The starting design is a 126-residue nanobody that sits against the strands of its target, an LSM domain protein from Butyrivibrio.

Target sequence: MKLKQFYNKKVNIVTKEEIAFSGVVTEYFYPDENESGKESIVIDSSSGNPVEFYEEDIKIIYNQDII

Starting nanobody: QVQLQESGGGLVQAGGSLTLSCAVSGLTLNNYAMGWFRQAPGKEREFVAAIIVGGGSTYYTDSVKGRFTISRDNAKNTVFLQMNSLKPEDTAVYYCAAVSLENQVNLRSPEDYDYWGQGTQVTVSS

Computed backbone of the complex, before any changes:
Amino acid sequence: MKLKQFYNKKVNIVTKEEIAFSGVVTEYFYPDENESGKESIVIDSSSGNPVEFYEEDIKIIYNQDII
Amino acid sequence: QVQLQESGGGLVQAGGSLTLSCAVSGLTLNNYAMGWFRQAPGKEREFVAAIIVGGGSTYYTDSVKGRFTISRDNAKNTVFLQMNSLKPEDTAVYYCAAVSLENQVNLRSPEDYDYWGQGTQVTVSS
């Protein structure tokens, strides 16, 4: 349940490849909803295309509105 | 009128330490990454370290891990690079840089950073 807390929040994500993303989390998928068996989220990126992140892809995620 | 100003460079013996500072004016850093890059004569500007201001996570090139520490002071809009166990190959002009995280950013890529300081020289003698 680490990613579910971010649903409807504006977040910054840094991947393990050290690429940073920013956007609003518009979808959350439970582990049993994914073939991988891991939870995931989708953000509306600044480019307008949705981007999906699995828990394993994320090095850090945080809510932009917190400090 | 964004300005980044490095300070703290100088001449130091191998094995010594320096602290670089980067004072930032004209920006609110809430949604920014800050980076340190360096450029030795005849070489391209290379990534040294970065910090994600909001989350506080830090990133380093392999050759400086365990020796250099990037940090920030929220109250002063200032980013630091603590450099320990300095080697002659650390000799370079060091630049601080900033980029908004509003867009996708490769933290290690100097091309992705929007604002740059003028640089401060670090010289490590043997």

Residues are numbered sequentially along each chain, not by an antibody scheme. The structures and the changes in binding are all computed, and none has been confirmed by measurement.

The binder's CDR3 runs alongside a target strand, with V105 and L107 making backbone-to-backbone hydrogen bonds to target A20 and E18, respectively. In the same loop, Q104 lies against target I19 and F21, N106 against I19, and R108 against E18, with which it forms a salt bridge. From CDR2, I52 rests on target V14 and Y62, S57 on I60, and Y59 on V14, E18 and K59. In CDR1, N31 hydrogen-bonds to target N12. Each trial edits the incumbent, the best binder so far.

## Trial 1: S57F and L101S

The predicted grip of the S57F/L101S variant on the target loosens. A bulky ring replaces the serine on target I60, and CDR3 gives up a leucine that brushes target N12, A20, S22 and Y62. The variant cannot be placed reliably, so crowding and lost hydrophobic contact are only guesses. The starting design stays.

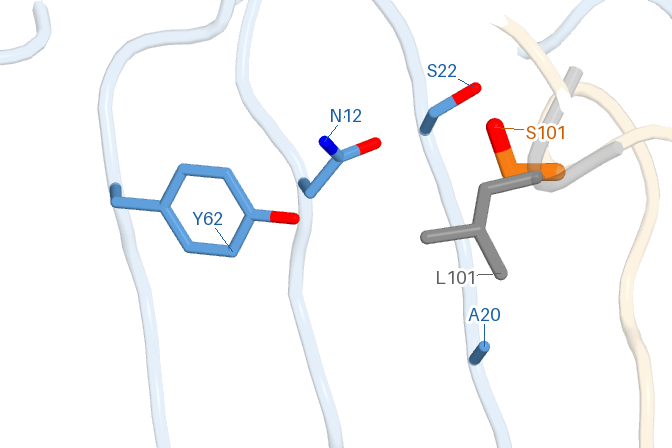
Binder edit L101S, with the old side chain gray, the new one orange, and target N12, A20, S22 and Y62 blue. Each close-up shows one of several predicted models, with close polar atoms joined by dashes; the description keeps to bonds found in a majority of the models.

## Trial 2: I52L and Q104I

If the binder takes on I52L and Q104I, its engagement with the target will likely be impaired. Both edits reshape packing side chains, I52 on target V14 and Y62, and Q104 on target I19 and F21. Isoleucine branches close to the backbone and may fit less well than flexible glutamine, but no dependable pose emerges to show it. Neither edit is kept.

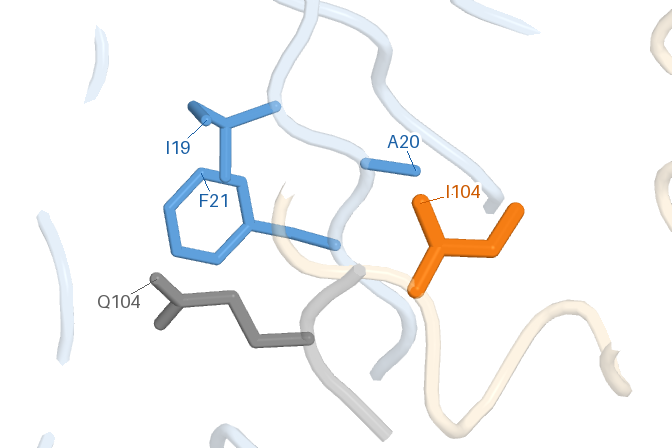
Q104I beside target I19, A20 and F21, with the variant laid onto the earlier pose.

## Trial 3: E102D and N106T

After E102D and N106T, the binder is predicted to hold the target more tightly than the incumbent does. E102 only grazes target S22 and S46, whereas D102, shorter but equally charged, makes a backbone hydrogen bond to S46. T106 has lighter contact with target I19 than asparagine had, and binder R108 stops packing against target E18 while keeping its salt bridge. The new bond may outweigh those losses, though the edits are not separated. Both are carried forward.

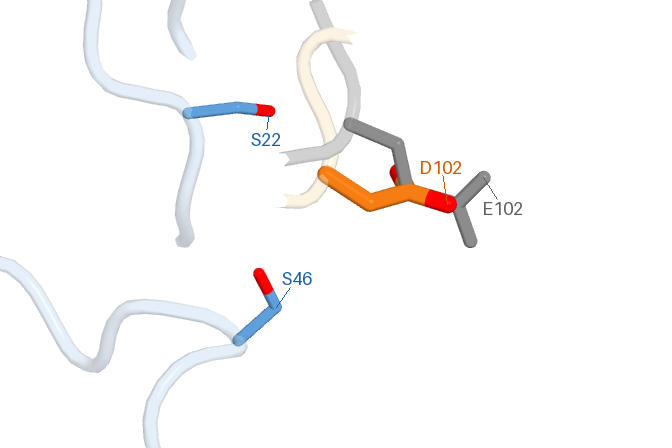
E102D with target S22 and S46.

## Trial 4: N31T and L107F

Predicted binding strength for the N31T/L107F variant is far lower than for the incumbent. Threonine may not reach target N12 as N31 does, and phenylalanine adds bulk where the binder's backbone pairs with target E18. Without a trustworthy pose, neither explanation can be checked. Both edits are dropped.

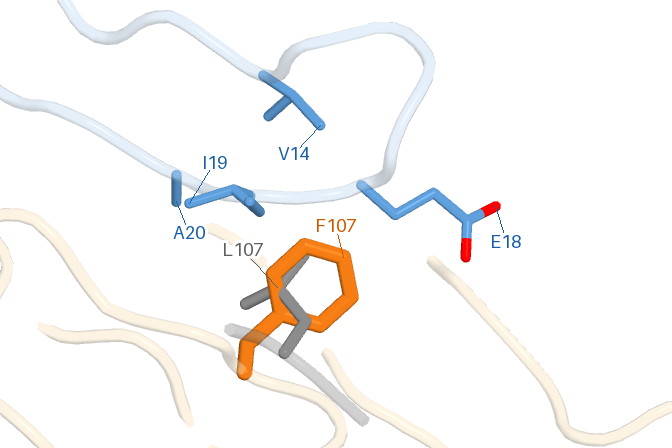
L107F among target V14, E18, I19 and A20.

## Trial 5: Y59V and R108E

With Y59V and R108E, the modelled grip loosens sharply. Valine removes the ring lying on target V14 and E18, while glutamate turns E18's salt-bridge partner into a like charge. Repulsion is a natural inference, although the variant has no convincing placement. The incumbent stands.

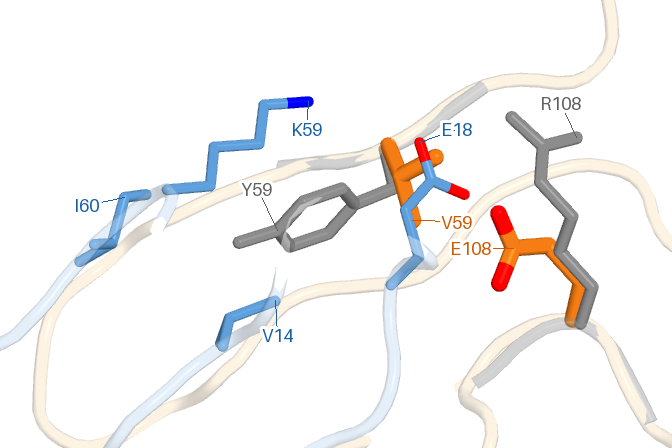
Y59V and R108E superposed on the earlier pose, near target V14, E18, K59 and I60.

## Trial 6: N31S and G54D

If the binder takes on N31S and G54D, its engagement is expected to be badly impaired. Serine shortens the side chain that bonds to target N12. Aspartate puts a charge where glycine just meets target Y62, and may also restrict the CDR2 backbone. The complex is too uncertain to distinguish these effects, and the pair is discarded.

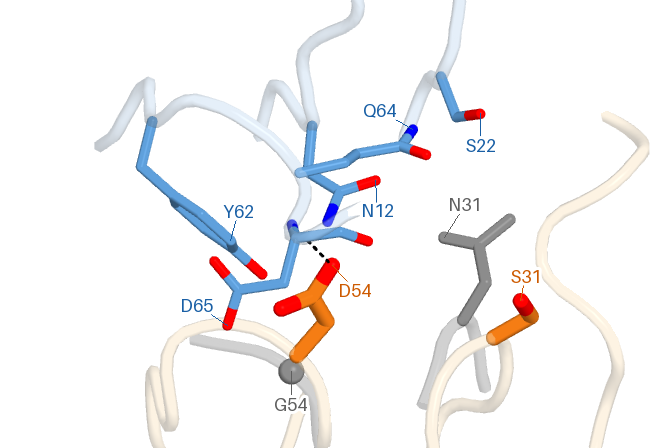
G54D and N31S with target N12, S22, Y62, Q64 and D65.

## Trial 7: G54L and V105D

After G54L and V105D, the binder is predicted to hold on far more loosely than the incumbent. The glycine near target Y62 again gains a side chain, and a charge lands where the binder's backbone pairs with target A20. Aspartate suits extended strands less well than valine and might disturb that pairing, but no clear pose forms. Neither edit survives.

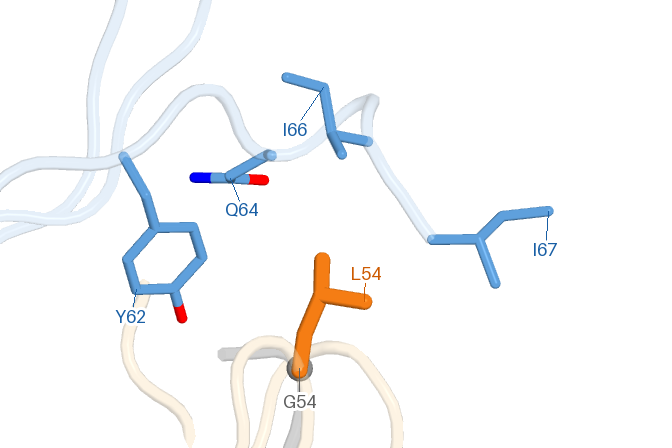
G54L laid onto the earlier pose, beside target Y62, Q64, I66 and I67.

## Trial 8: N103G and T106N

Computed binding for the N103G/T106N variant is weaker than for the incumbent. Restoring N106 restores its packing against target I19. G103 keeps the asparagine's faint contact with target A20 and S46 and also skims F21 and S22. These contacts do not explain the decline; perhaps glycine makes the loop too mobile. The binder keeps N103 and T106.

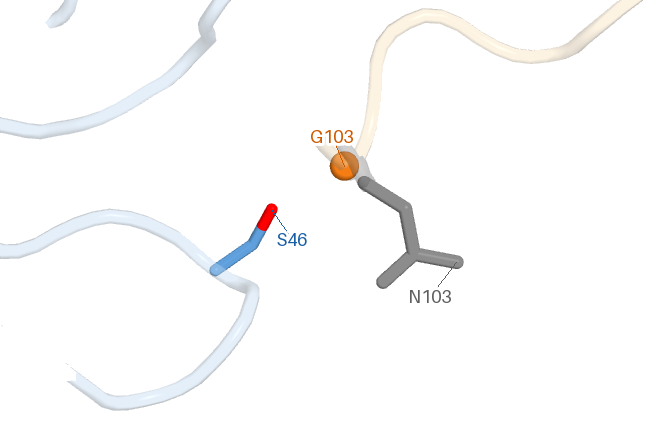
N103G next to target S46.

## Trial 9: D102L and R108N

The predicted grip of the D102L/R108N variant loosens greatly. Leucine replaces the residue with a backbone hydrogen bond to target S46, and short, neutral asparagine cannot reproduce arginine's salt bridge to target E18. Either could matter, and the binder's position is unresolved. The incumbent is unchanged.

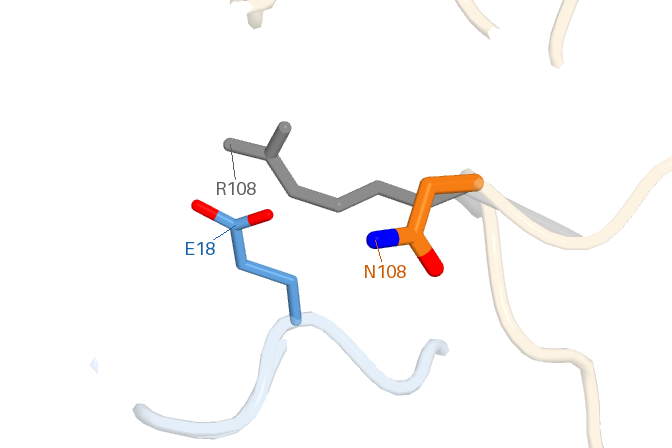
R108N and target E18, with the variant set on the earlier pose.

## Trial 10: N103D and L107N

With N103D and L107N, engagement will likely be severely impaired. N103 has only glancing contact with target A20 and S46, while L107 pairs with the backbone of target E18. Asparagine could in principle keep that bond, so the cost may lie in losing leucine's hydrophobic bulk or adding charge at 103. No reliable pose settles it, and both edits are dropped.

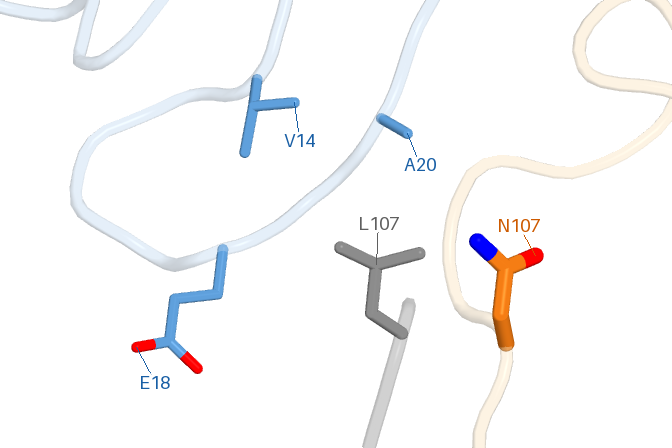
L107N with target V14, E18 and A20.

## Trial 11: N31S and R108L

After N31S and R108L, the binder's computed hold is much looser than the incumbent's. The hydrogen bond to target N12 is put at risk, and leucine offers target E18 no countercharge. Losing those polar contacts could explain why the variant finds no definite seat. It is set aside.

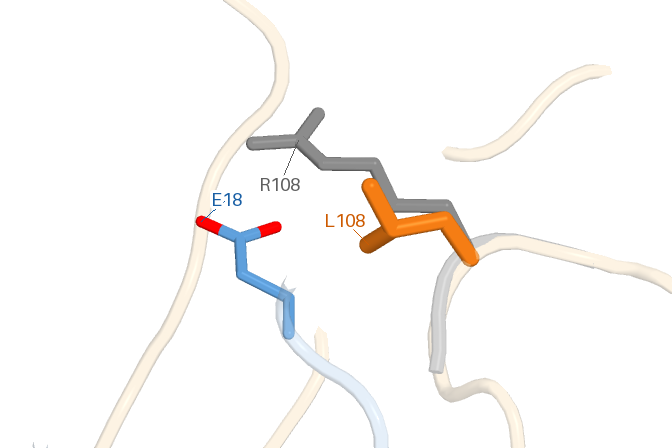
R108L overlaid on the earlier pose, beside target E18.

## Trial 12: G56D and R108A

Predicted binding strength for the G56D/R108A variant falls far below the incumbent's. G56 has no consistent target contact, though aspartate there could alter the loop's shape, and alanine removes the salt bridge to target E18. The recurrence of R108 in such losses is suggestive, but this variant has no credible pose to inspect. The incumbent remains.

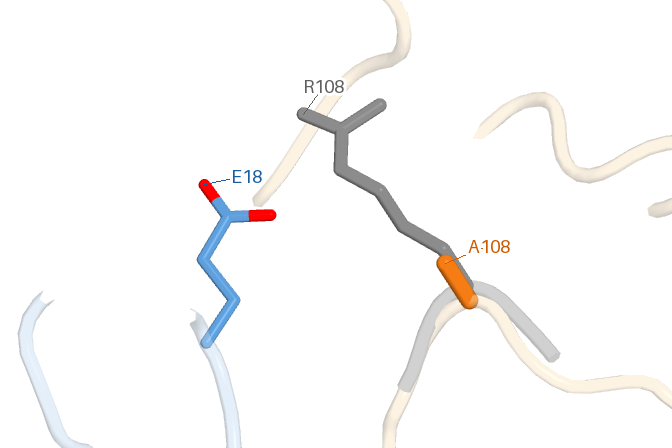
R108A with target E18.

## Trial 13: I52L and G55P

The modelled grip of the I52L/G55P variant tightens greatly. In the incumbent, G55 makes a backbone hydrogen bond to target Y62; P55 instead packs against target I60 and Y62. L52 only brushes target V14, I60 and Y62, where isoleucine sat firmly on V14 and Y62. Proline plausibly covers this hydrophobic surface while stiffening the loop. I52L also appeared in the losing pair of trial 2, but its own effect is not isolated. Both edits enter the incumbent.

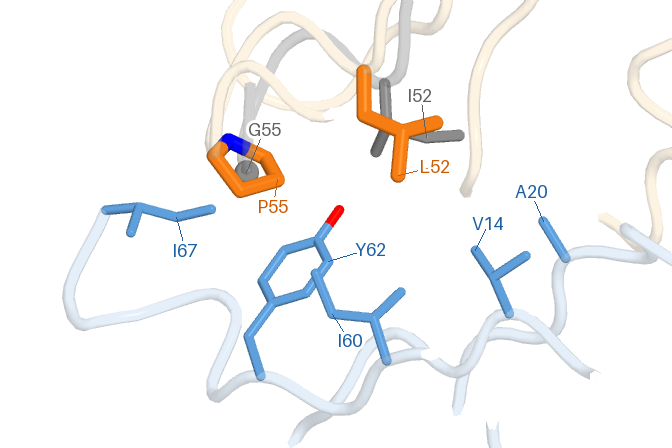
I52L and G55P among target V14, A20, I60, Y62 and I67.

## Trial 14: L101E and D102S

If the binder takes on L101E and D102S, its engagement is expected to suffer heavily. Glutamate brings charge to a position in light contact with target N12, A20, S22 and Y62, and serine replaces the residue bonded to target S46. Partly burying a carboxylate could be costly, though the pose is too uncertain to say. Neither edit is kept.

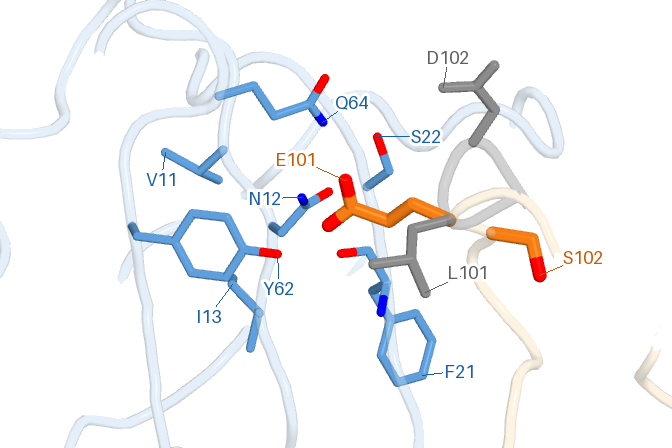
L101E and D102S placed on the earlier pose, near target residues including N12, F21, S22 and Y62.

## Trial 15: Q104L and R108L

After Q104L and R108L, the binder is predicted to hold on far more loosely than the incumbent. It also sits differently. Position 104 leaves target I19 and F21 for K2, L3, E55, I58 and I61, with a backbone hydrogen bond to K2. Position 108 trades the salt bridge to target E18 for packing on Y62, I66 and I67. These contacts belong to another binding mode and apparently do not make up for the old ones. The variant is discarded.

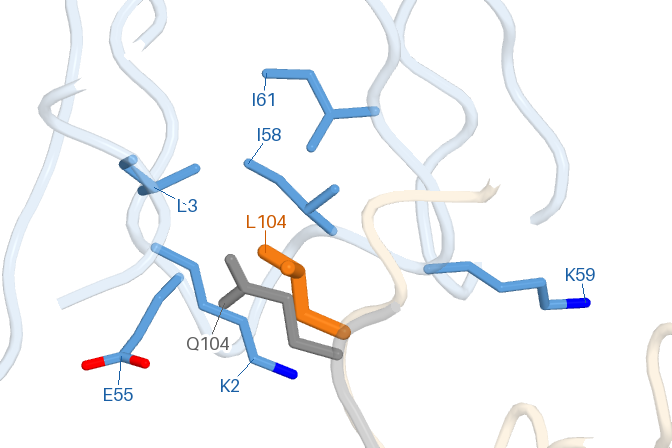
Q104L with target K2, L3, E55, I58, K59 and I61, the old binder laid onto the new pose.

## Trial 16: P55F and Y59T

Predicted binding strength for the P55F/Y59T variant is higher than for the incumbent. F55 keeps proline's contacts with target I60 and Y62 and extends to I66. T59 gives up tyrosine's packing on target V14 and K59, but stays against E18 and now hydrogen-bonds to it. Elsewhere, binder N31 settles onto target I67 and binder L107 onto target V14. Wider hydrophobic cover and the new bond may both help, and both edits are carried forward.

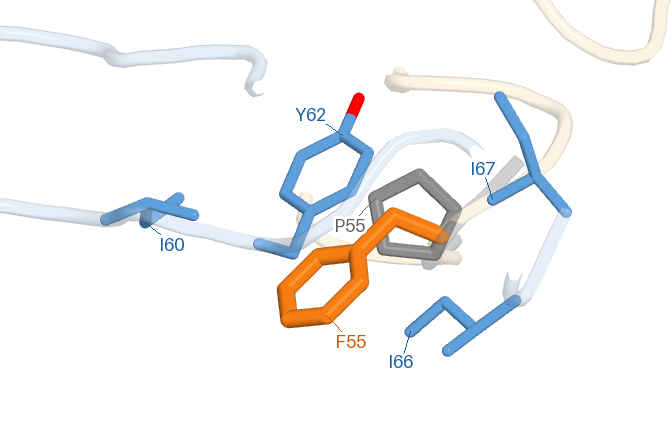
P55F with target I60, Y62, I66 and I67.

## Trial 17: G54W and R108H

The computed grip of the G54W/R108H variant loosens. Where glycine grazes target I67, tryptophan lies across Y62, I66 and I67. Binder L52 and S57 gain packing on target V14 and I60, respectively, and binder T58 gains a backbone hydrogen bond to target K59. However, H108 merely skims target E17 and E18 with no salt bridge, while binder F55 loses target I66 and binder L107 loses target V14. The losses seem to outweigh the gains, and the incumbent stays.

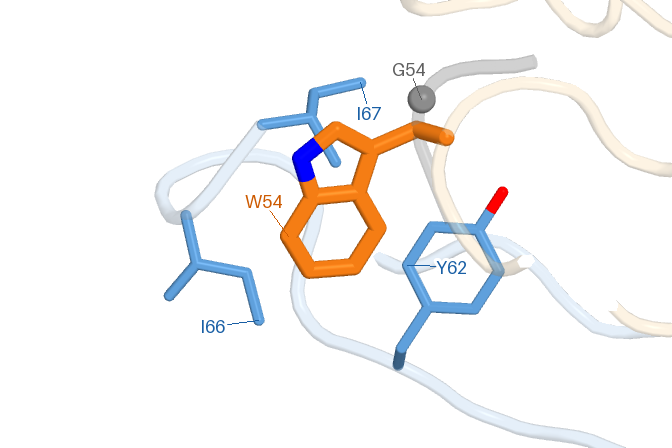
G54W beside target Y62, I66 and I67.

## Trial 18: N103R and L107F

If the binder takes on N103R and L107F, its engagement will likely be impaired. R103 remains peripheral, lightly touching target S22 and S46 as well as A20. F107 retains leucine's packing on target V14 and its backbone bond to E18, and adds packing on E18 and A20. The contacts offer no clear reason for the decline. Neither edit is adopted.

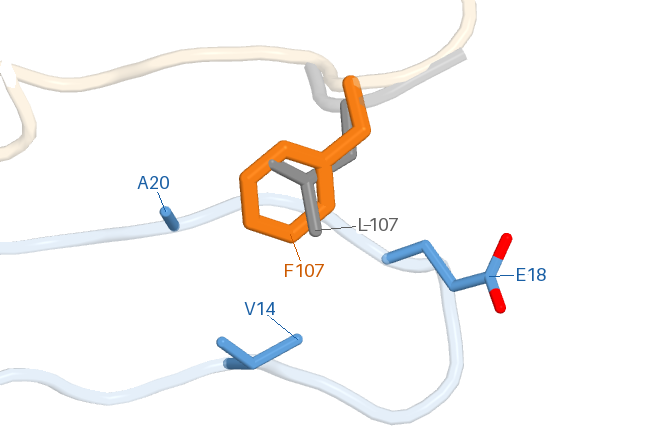
L107F with target V14, E18 and A20.

## The final design

The best design comes from trial 16 and carries I52L, G55F, Y59T, E102D and N106T relative to the start. Its predicted binding is far better than the starting nanobody's, and its interface is modelled with confidence.

Final sequence: QVQLQESGGGLVQAGGSLTLSCAVSGLTLNNYAMGWFRQAPGKEREFVAAILVGFGSTTYTDSVKGRFTISRDNAKNTVFLQMNSLKPEDTAVYYCAAVSLDNQVTLRSPEDYDYWGQGTQVTVSS

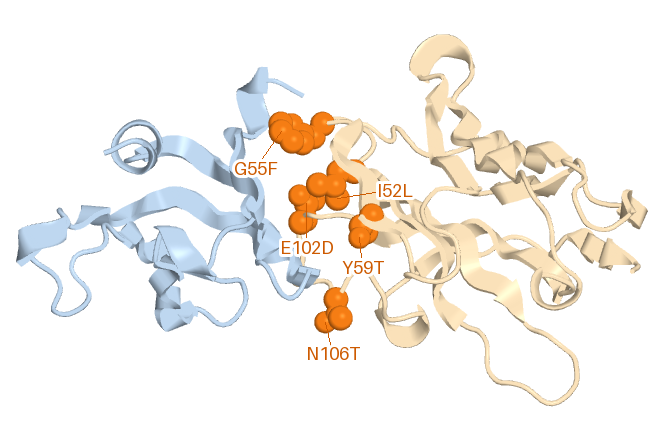
The whole final complex, with the target pale blue, the binder pale orange, and side chains that differ from the start as orange spheres.

## What this target wants

The predictions favor a CDR3 whose backbone pairs with target E18 and A20, with valine at binder position 105, leucine at 107 against target V14, and glutamine at 104 over target I19 and F21. Target E18 is a focus of the interface, also taking a salt bridge from binder R108 and a hydrogen bond from binder T59. In CDR1, asparagine at 31 suits target N12 and rests on I67.

The hydrophobic patch of target I60, Y62 and I66 appears to reward a nonpolar ring at binder position 55, with phenylalanine reaching further across it than proline. Aspartate at binder position 102 also belongs to a favored pair. Every edit came with a partner, so these individual preferences are inferences.

The predictions argue against replacing binder R108, N31, G54, Q104 or L107, and against polar or acidic replacements for binder L101 and V105, since every variant with such an edit fares worse. Nor do they favor bulk for its own sake: the variants with large aromatics at 54 or 107 can add contacts and still lose predicted binding strength.